Mutating a Minibinder Against a Bacterial Transposase Domain

The target is a bacterial transposase IS116/IS110/IS902 C-terminal domain-containing protein.

Target sequence: MDLVNQKKDIIKQMVELSKERVDFQVLVSFPGIRENTAVRITGELGDIRRFKNPKQINAYAGIDIQRHQSGKLQYQDRINKRGNRRLRKILYFMVMSMISLRTKTNNTIVDYYDQLKKQPQSMPHKVAVIACVNKFLKVAFQLIQHDVLYHYESAKAS

Starting minibinder sequence: QKLIKFESPEAYEIFSSMIRDLVRGLDDNDFISNDEDVELFQEFLEEFGVDISKDELKDFIREKR

The predicted pose of the binder on its target:
Amino acid sequence: MDLVNQKKDIIKQMVELSKERVDFQVLVSFPGIRENTAVRITGELGDIRRFKNPKQINAYAGIDIQRHQSGKLQYQDRINKRGNRRLRKILYFMVMSMISLRTKTNNTIVDYYDQLKKQPQSMPHKVAVIACVNKFLKVAFQLIQHDVLYHYESAKAS
Amino acid sequence: QKLIKFESPEAYEIFSSMIRDLVRGLDDNDFISNDEDVELFQEFLEEFGVDISKDELKDFIREKR
Repeated sequence: MDLVNQKKDIIKQMVELSKERVDFQVLVSFPGIRENTAVRITGELGDIRRFKNPKQINAYAGIDIQRHQSGKLQYQDRINKRGNRRLRKILYFMVMSMISLRTKTNNTIVDYYDQLKKQPQSMPHKVAVIACVNKFLKVAFQLIQHDVLYHYESAKAS
Repeated sequence: QKLIKFESPEAYEIFSSMIRDLVRGLDDNDFISNDEDVELFQEFLEEFGVDISKDELKDFIREKR
């Protein structure tokens, strides 16, 4: 038995243990978030309700949008090696999967990405993805605080 | 040539999109920089039905840079 199969078994067990949790249920309710990814997010983030606001979650993940060079937007981890690099990558991949599935799902995170890409001031792709991560964290934080699942029409109205 | 199996058109779309993102690596940040990153990426792709080994994924990333 190798380590890859052991990790897969552990993830399956964590999914089974997580199914009744509100944070897990809210995460899986988003288009493009599946059970393993939801377990990885909750595993790295812990109880999201311990944070005072979404900006604290952004800081924990080390996600900043700052301009440091002429005319370019740059992403920098202000919490250097102490930021949660794994969570940051999980969230980036997650948003990328949402964008990849735009033709098959209704998702306000993807609507936001598309809005940021509109001409004439089209935002660079990676900057737009990170902005979508920030939007996702804000939406998820609010939904989990209120024990509410994601619904496209409700999200579109807010 | 390596044979990557996709469980669905959805899996192919996700793989193609993410590889294209890496190929367009126009910024200086190395988002996939070590084996842990590759393993995480591989695990993510497998959840969506992309059957690719860690070594195959490393080769794709290196070759496309």

All structures and effects described here come from computer predictions, and none has been checked by experiment.

The first design carries S17R, in the binder's first helix, where serine hydrogen bonds to target S100. It scores about level with the starting sequence, which remains the working design. Arginine lies against target M96, I99 and S100, but gives up the hydrogen bond and approaches the like charge of target R102. These gains and costs may cancel.

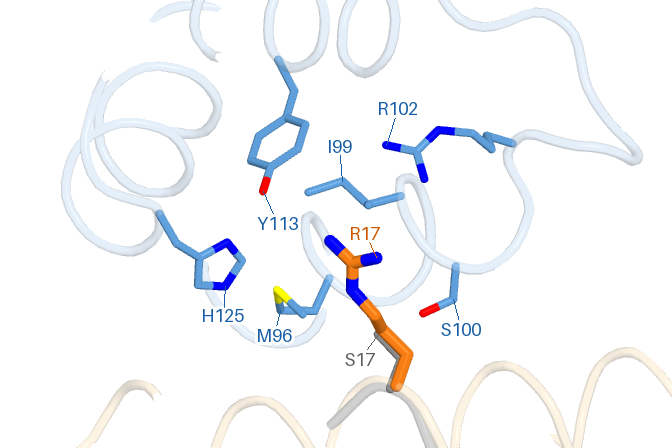
S17R near target M96, I99, S100 and R102, with the old side chain in gray, the new one in orange and target residues in blue. The close-ups each come from a single predicted structure, whose polar contacts are dashed; the discussion ignores those that don't recur across predictions.

The next design combines D27W+I32Y+F41W. D27, in the loop between the binder's helices, has no stable target contact, while I32 in that loop and F41 in the second helix both rest on target F93. The combination scores far below the working design and is discarded. No reliable bound structure is predicted. Larger rings may crowd F93, but no single mutation can be blamed.

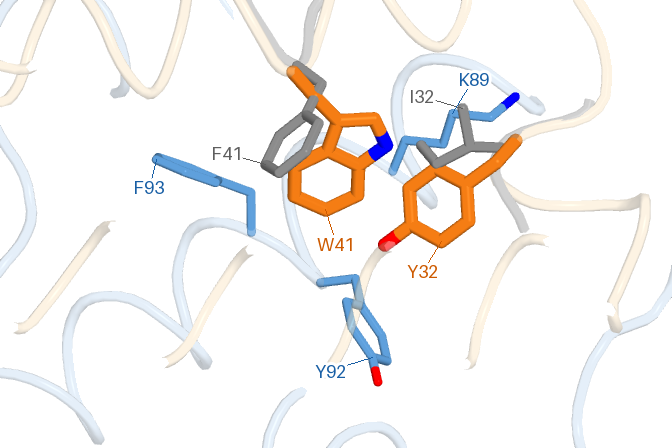
F41W and I32Y with target K89, Y92 and F93.

L40T changes a second-helix leucine that packs against target R86, I90 and F93. Predicted affinity decreases, so leucine stays. Threonine reaches only F93, suggesting that it is too short and polar to cover this largely nonpolar patch.

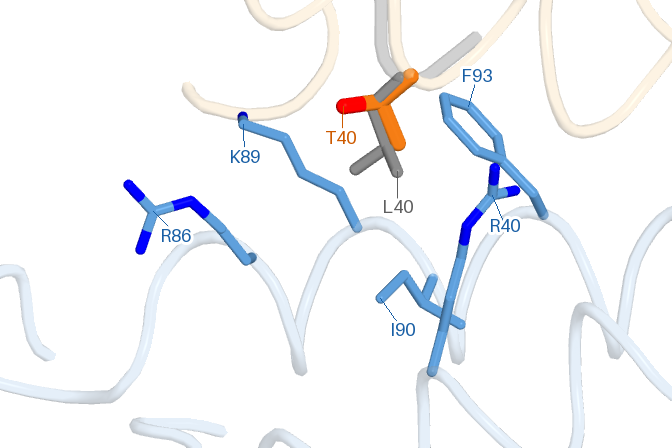
L40T beside target R86, K89, I90 and F93.

In the first helix, E10Y replaces a glutamate that forms a salt bridge with target R34 and touches target L101. The mutation is expected to reduce affinity and is not kept. Tyrosine preserves the L101 contact but cannot pair with the arginine's charge, the likely cost.

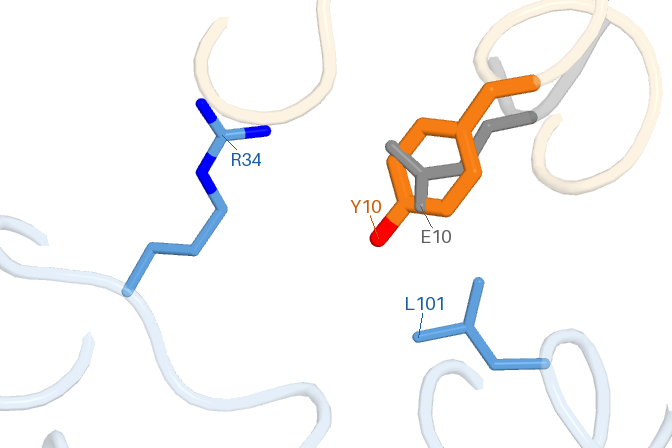
E10Y with target R34 and L101.

G25D adds a side chain near the end of the first helix, where glycine only grazes target K126. Predicted affinity is essentially unchanged, and glycine remains. Aspartate brushes target Y92, H125 and K126 without forming a salt bridge, apparently too little contact to matter.

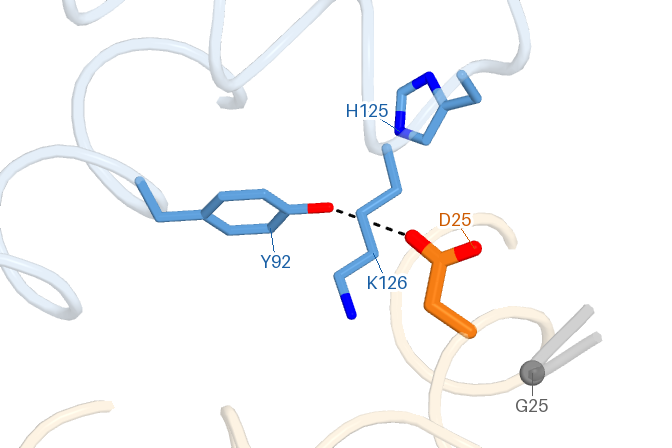
G25D near target Y92, H125 and K126.

E43Y removes a second-helix glutamate that bridges to both K7 and R40 of the target. This design scores below the working design and is set aside. The tyrosine ring lies against R40, but packing probably cannot replace a negative charge between two positive groups.

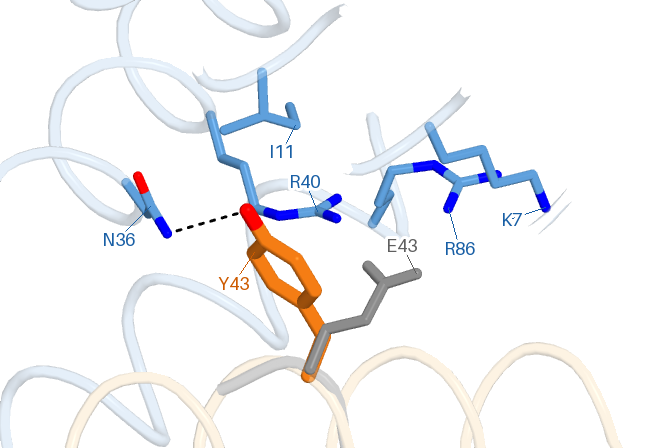
E43Y among target K7, N36, R40 and R86.

N29Y+N34E+E47Q alters the loop and the second helix together. Binder N29 has no lasting contact, and binder N34 just reaches target R85. E47 hydrogen bonds to the target backbone from R34 through T37 and to the T37 side chain. Predicted affinity decreases sharply, and none of the mutations is kept. Y29 gains contact with target K126 and E34 pairs with target R85, while Q47 keeps most of its hydrogen bonds but loses the one to target E35. Binder D21 and F31 also lose hydrogen bonds, so the damage may be spread out, and its source is unresolved.

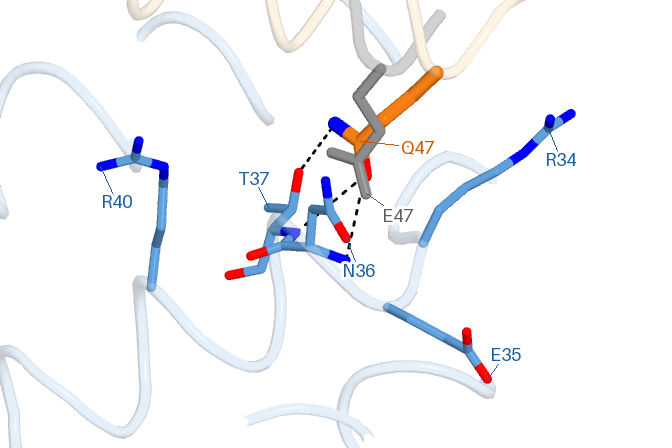
E47Q with target R34, E35, N36, T37 and R40.

F44K puts lysine in place of a second-helix phenylalanine that sits on target F93, M94 and S97. The predicted effect is neutral, leaving the working design as it is. Lysine still touches F93 and hydrogen bonds to target T37, S97 and the G32 backbone. These polar contacts seem to compensate for the missing ring.

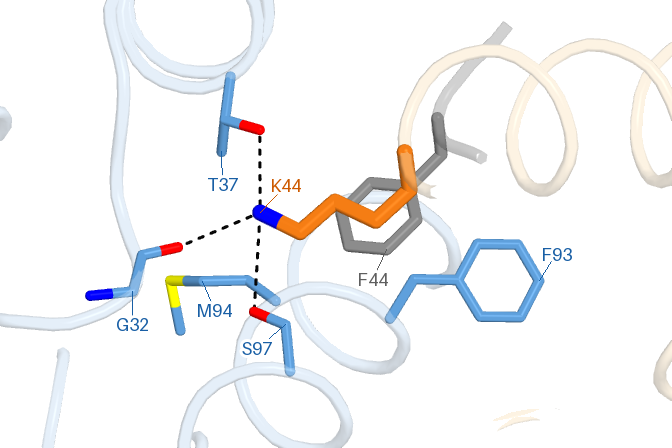
F44K with target G32, T37, F93, M94 and S97.

L40H returns to the leucine that covers target R86, I90 and F93. It is predicted to weaken binding greatly and is dropped. Histidine contacts target K89, I90 and F93, but binder F31 loses its F93 contact and its backbone hydrogen bond to K89, and binder E36 loses its salt bridge to target R86. As with threonine, a polar group of a different shape seems a poor substitute for leucine.

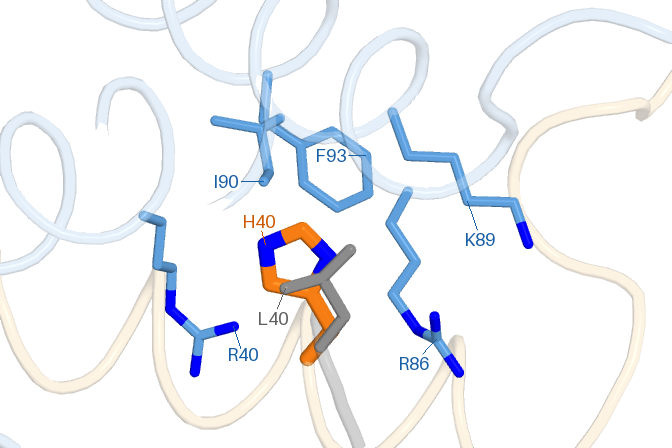
L40H beside target R86, K89, I90 and F93.

F44H offers another replacement for the phenylalanine on target F93, M94 and S97. Predicted affinity increases, and this becomes the working design. Histidine packs against F93 and S97 while hydrogen bonding to S97 and the F93 backbone. Phenylalanine supplies a ring and lysine supplies hydrogen bonds, so histidine's advantage may be that it does both. Neighbors shift too, with binder D21 losing its contact with target M96 and its hydrogen bond to target H125.

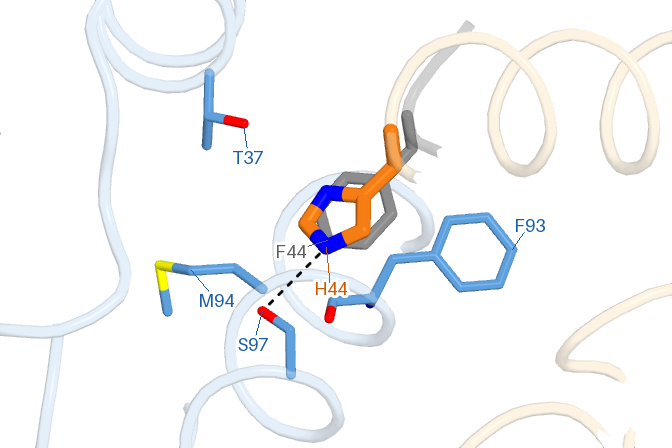
F44H with target T37, F93, M94 and S97.

On this background, E13Y changes a first-helix glutamate that only skims target S100, T103 and K104. The design scores below the working design, so glutamate is retained. Tyrosine finds no stable partner. The direct contacts explain little, although losing a negative charge near K104 could contribute.

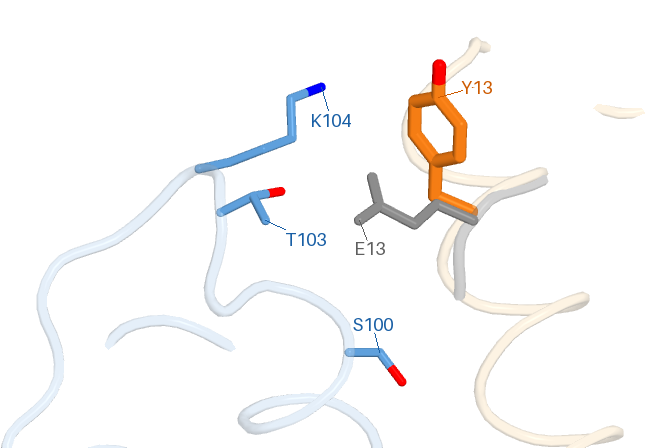
E13Y near target S100, T103 and K104.

N29S shortens a loop asparagine that now rests against target K126. Predicted affinity hardly moves, and the mutation is not adopted. Serine leaves K126 and only grazes target K89, suggesting that the asparagine's contact adds little.

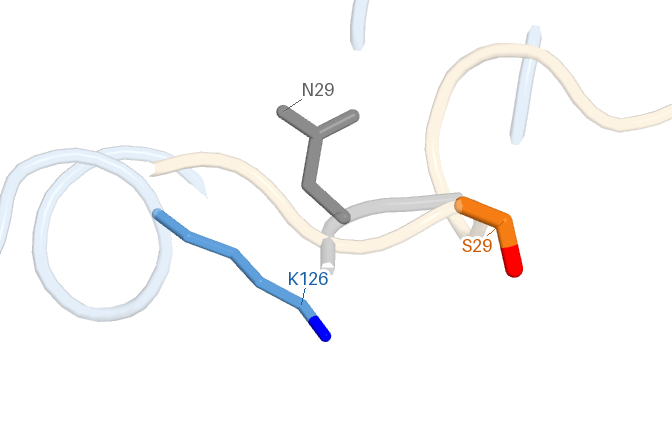
N29S with target K126.

D21Q lengthens and neutralizes a first-helix aspartate whose remaining contact is with target H125. The change is predicted to strengthen binding and joins F44H in the working design. Glutamine packs against target M96, I99 and H125, and hydrogen bonds to target S100 and the M96 backbone. Its extra methylene probably provides the reach, and its amide can donate hydrogen bonds, which a carboxylate cannot.

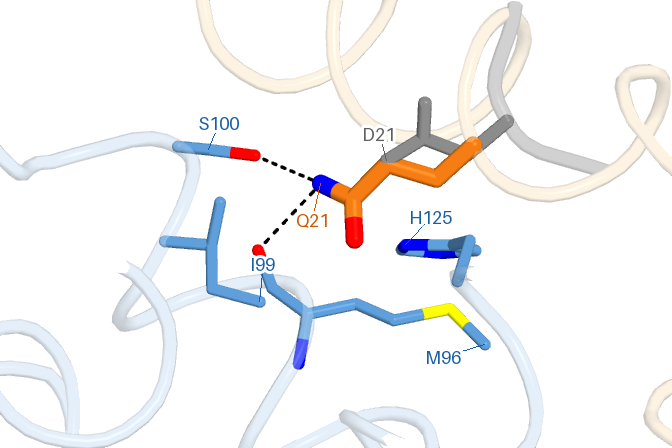
D21Q among target M96, I99, S100 and H125.

Near the start of the second helix, D37Y replaces an aspartate that forms salt bridges with target R85 and K89. The design scores far below the working design and is abandoned. Tyrosine touches target F93 instead, and although binder E36 picks up K89, distant contacts at binder E10 and L22 disappear. The basic patch appears to need the compact acid more than F93 needs another ring.

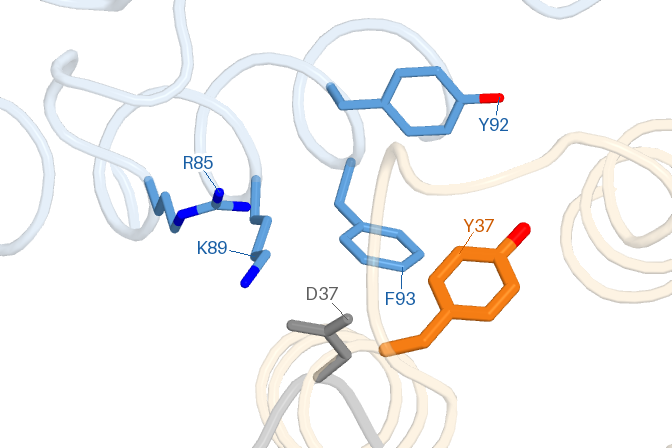
D37Y with target R85, K89, Y92 and F93.

G25M+I32D+S33F changes the end of the first helix and the loop. G25 has no consistent contact, I32 lies on target F93, and S33 hydrogen bonds to target R85. Together the mutations are expected to enhance affinity, and all three enter the working design. M25 nestles against target Y92, H125, K126 and V129. The loop residues trade roles: D32 forms salt bridges with target R85 and K89, while F33 takes over the packing on F93. Added nonpolar contact and better charge pairing could both help, but their shares cannot be separated. The gain comes despite binder E10 losing its salt bridge to target R34.

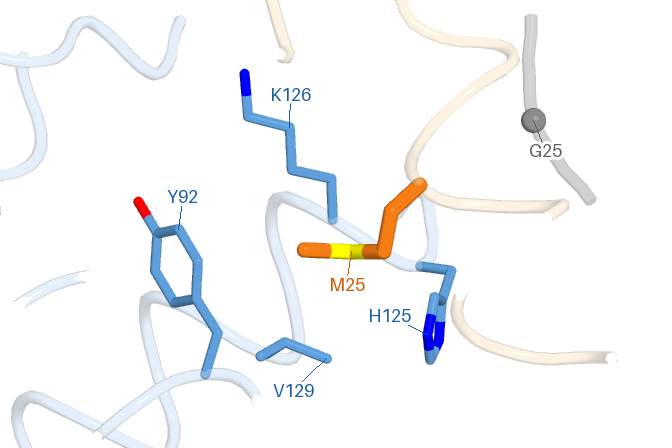
G25M with target Y92, H125, K126 and V129, the old binder laid onto the new pose.

E39Q removes the charge from a second-helix glutamate paired with target K7. The design scores on a par with the working design, which keeps E39. Glutamine makes only glancing contact with K7, while binder E36 gains a salt bridge to target R86. The original pair may be worth little, or the new one may offset its loss.

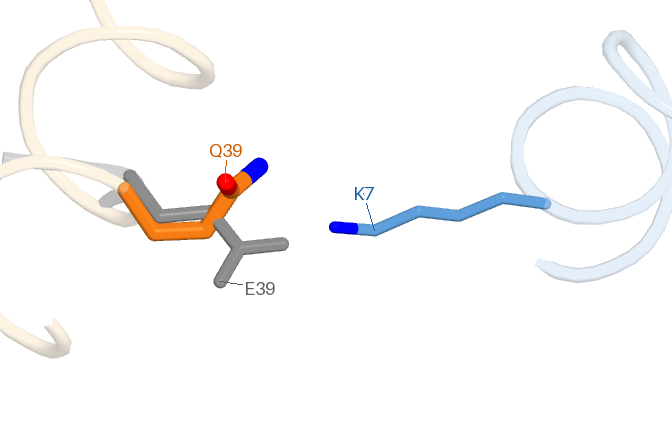
E39Q with target K7.

E47Q now appears alone, changing the glutamate that hydrogen bonds along target R34 to T37. No appreciable change in affinity is predicted, and glutamate stays. Glutamine preserves the hydrogen bonds to R34, N36 and T37, so these seem to matter more than the charge. This also suggests that E47Q alone does not explain the drop with N29Y+N34E+E47Q, though the background differs.

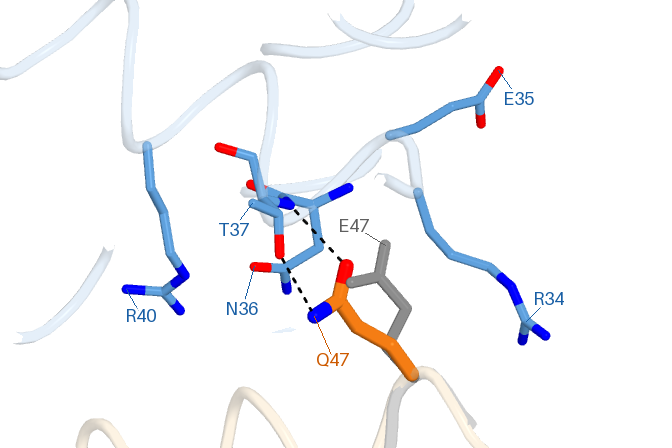
E47Q beside target R34, E35, N36, T37 and R40.

E46Q makes the same substitution one position earlier, where glutamate is now only at the fringe of target K8. Predicted affinity holds steady, and the mutation is left out. Glutamine is just as loosely engaged, consistent with a peripheral position.

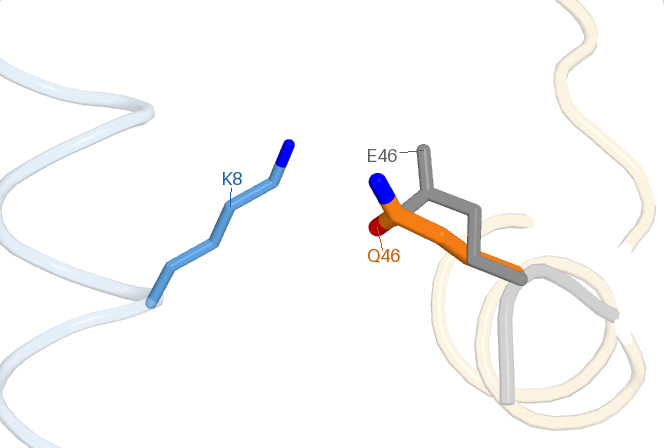
E46Q with target K8.

F48H changes a second-helix phenylalanine that packs against target R34 and S97. It scores about the same as the working design, which stands. Histidine keeps the same partners but, unlike H44, adds no hydrogen bond, so either ring appears to serve.

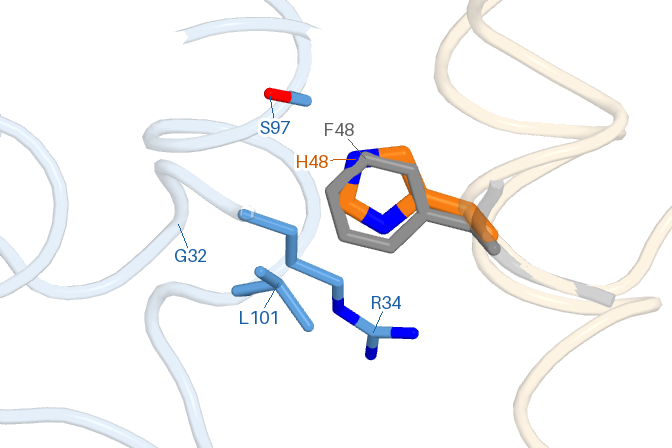
F48H with target G32, R34, S97 and L101.

The best design overall carries D21Q+G25M+I32D+S33F+F44H. It scores far above the starting design, and its interface is predicted with confidence.

Final sequence: QKLIKFESPEAYEIFSSMIRQLVRMLDDNDFDFNDEDVELFQEHLEEFGVDISKDELKDFIREKR

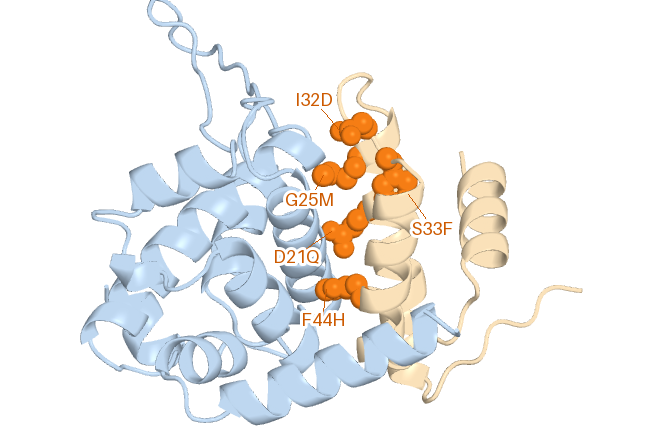
The final complex, with the target in pale blue, the binder in pale orange and side chains that differ from the start as orange spheres.

The predictions favor a binder that covers the target's nonpolar surface around F93, using M18, F33, L40, F41 and H44. Leucine is preferred at binder position 40, a ring that can hydrogen bond at 44, and a neutral amide reaching target M96 and S100 at 21. Methionine at 25, aspartate at 32 and phenylalanine at 33 are favored as a set.

Around this core, the predictions favor acids facing the target's basic residues, especially D37 toward R85 and K89, and E43 toward K7 and R40. Binder position 47 accepts either an acid or an amide along the target backbone, and charge seems dispensable at 39 and 46. The changes to avoid are threonine or histidine at 40, tyrosine in place of the acids at 10, 13, 37 or 43, and the combinations D27W+I32Y+F41W and N29Y+N34E+E47Q.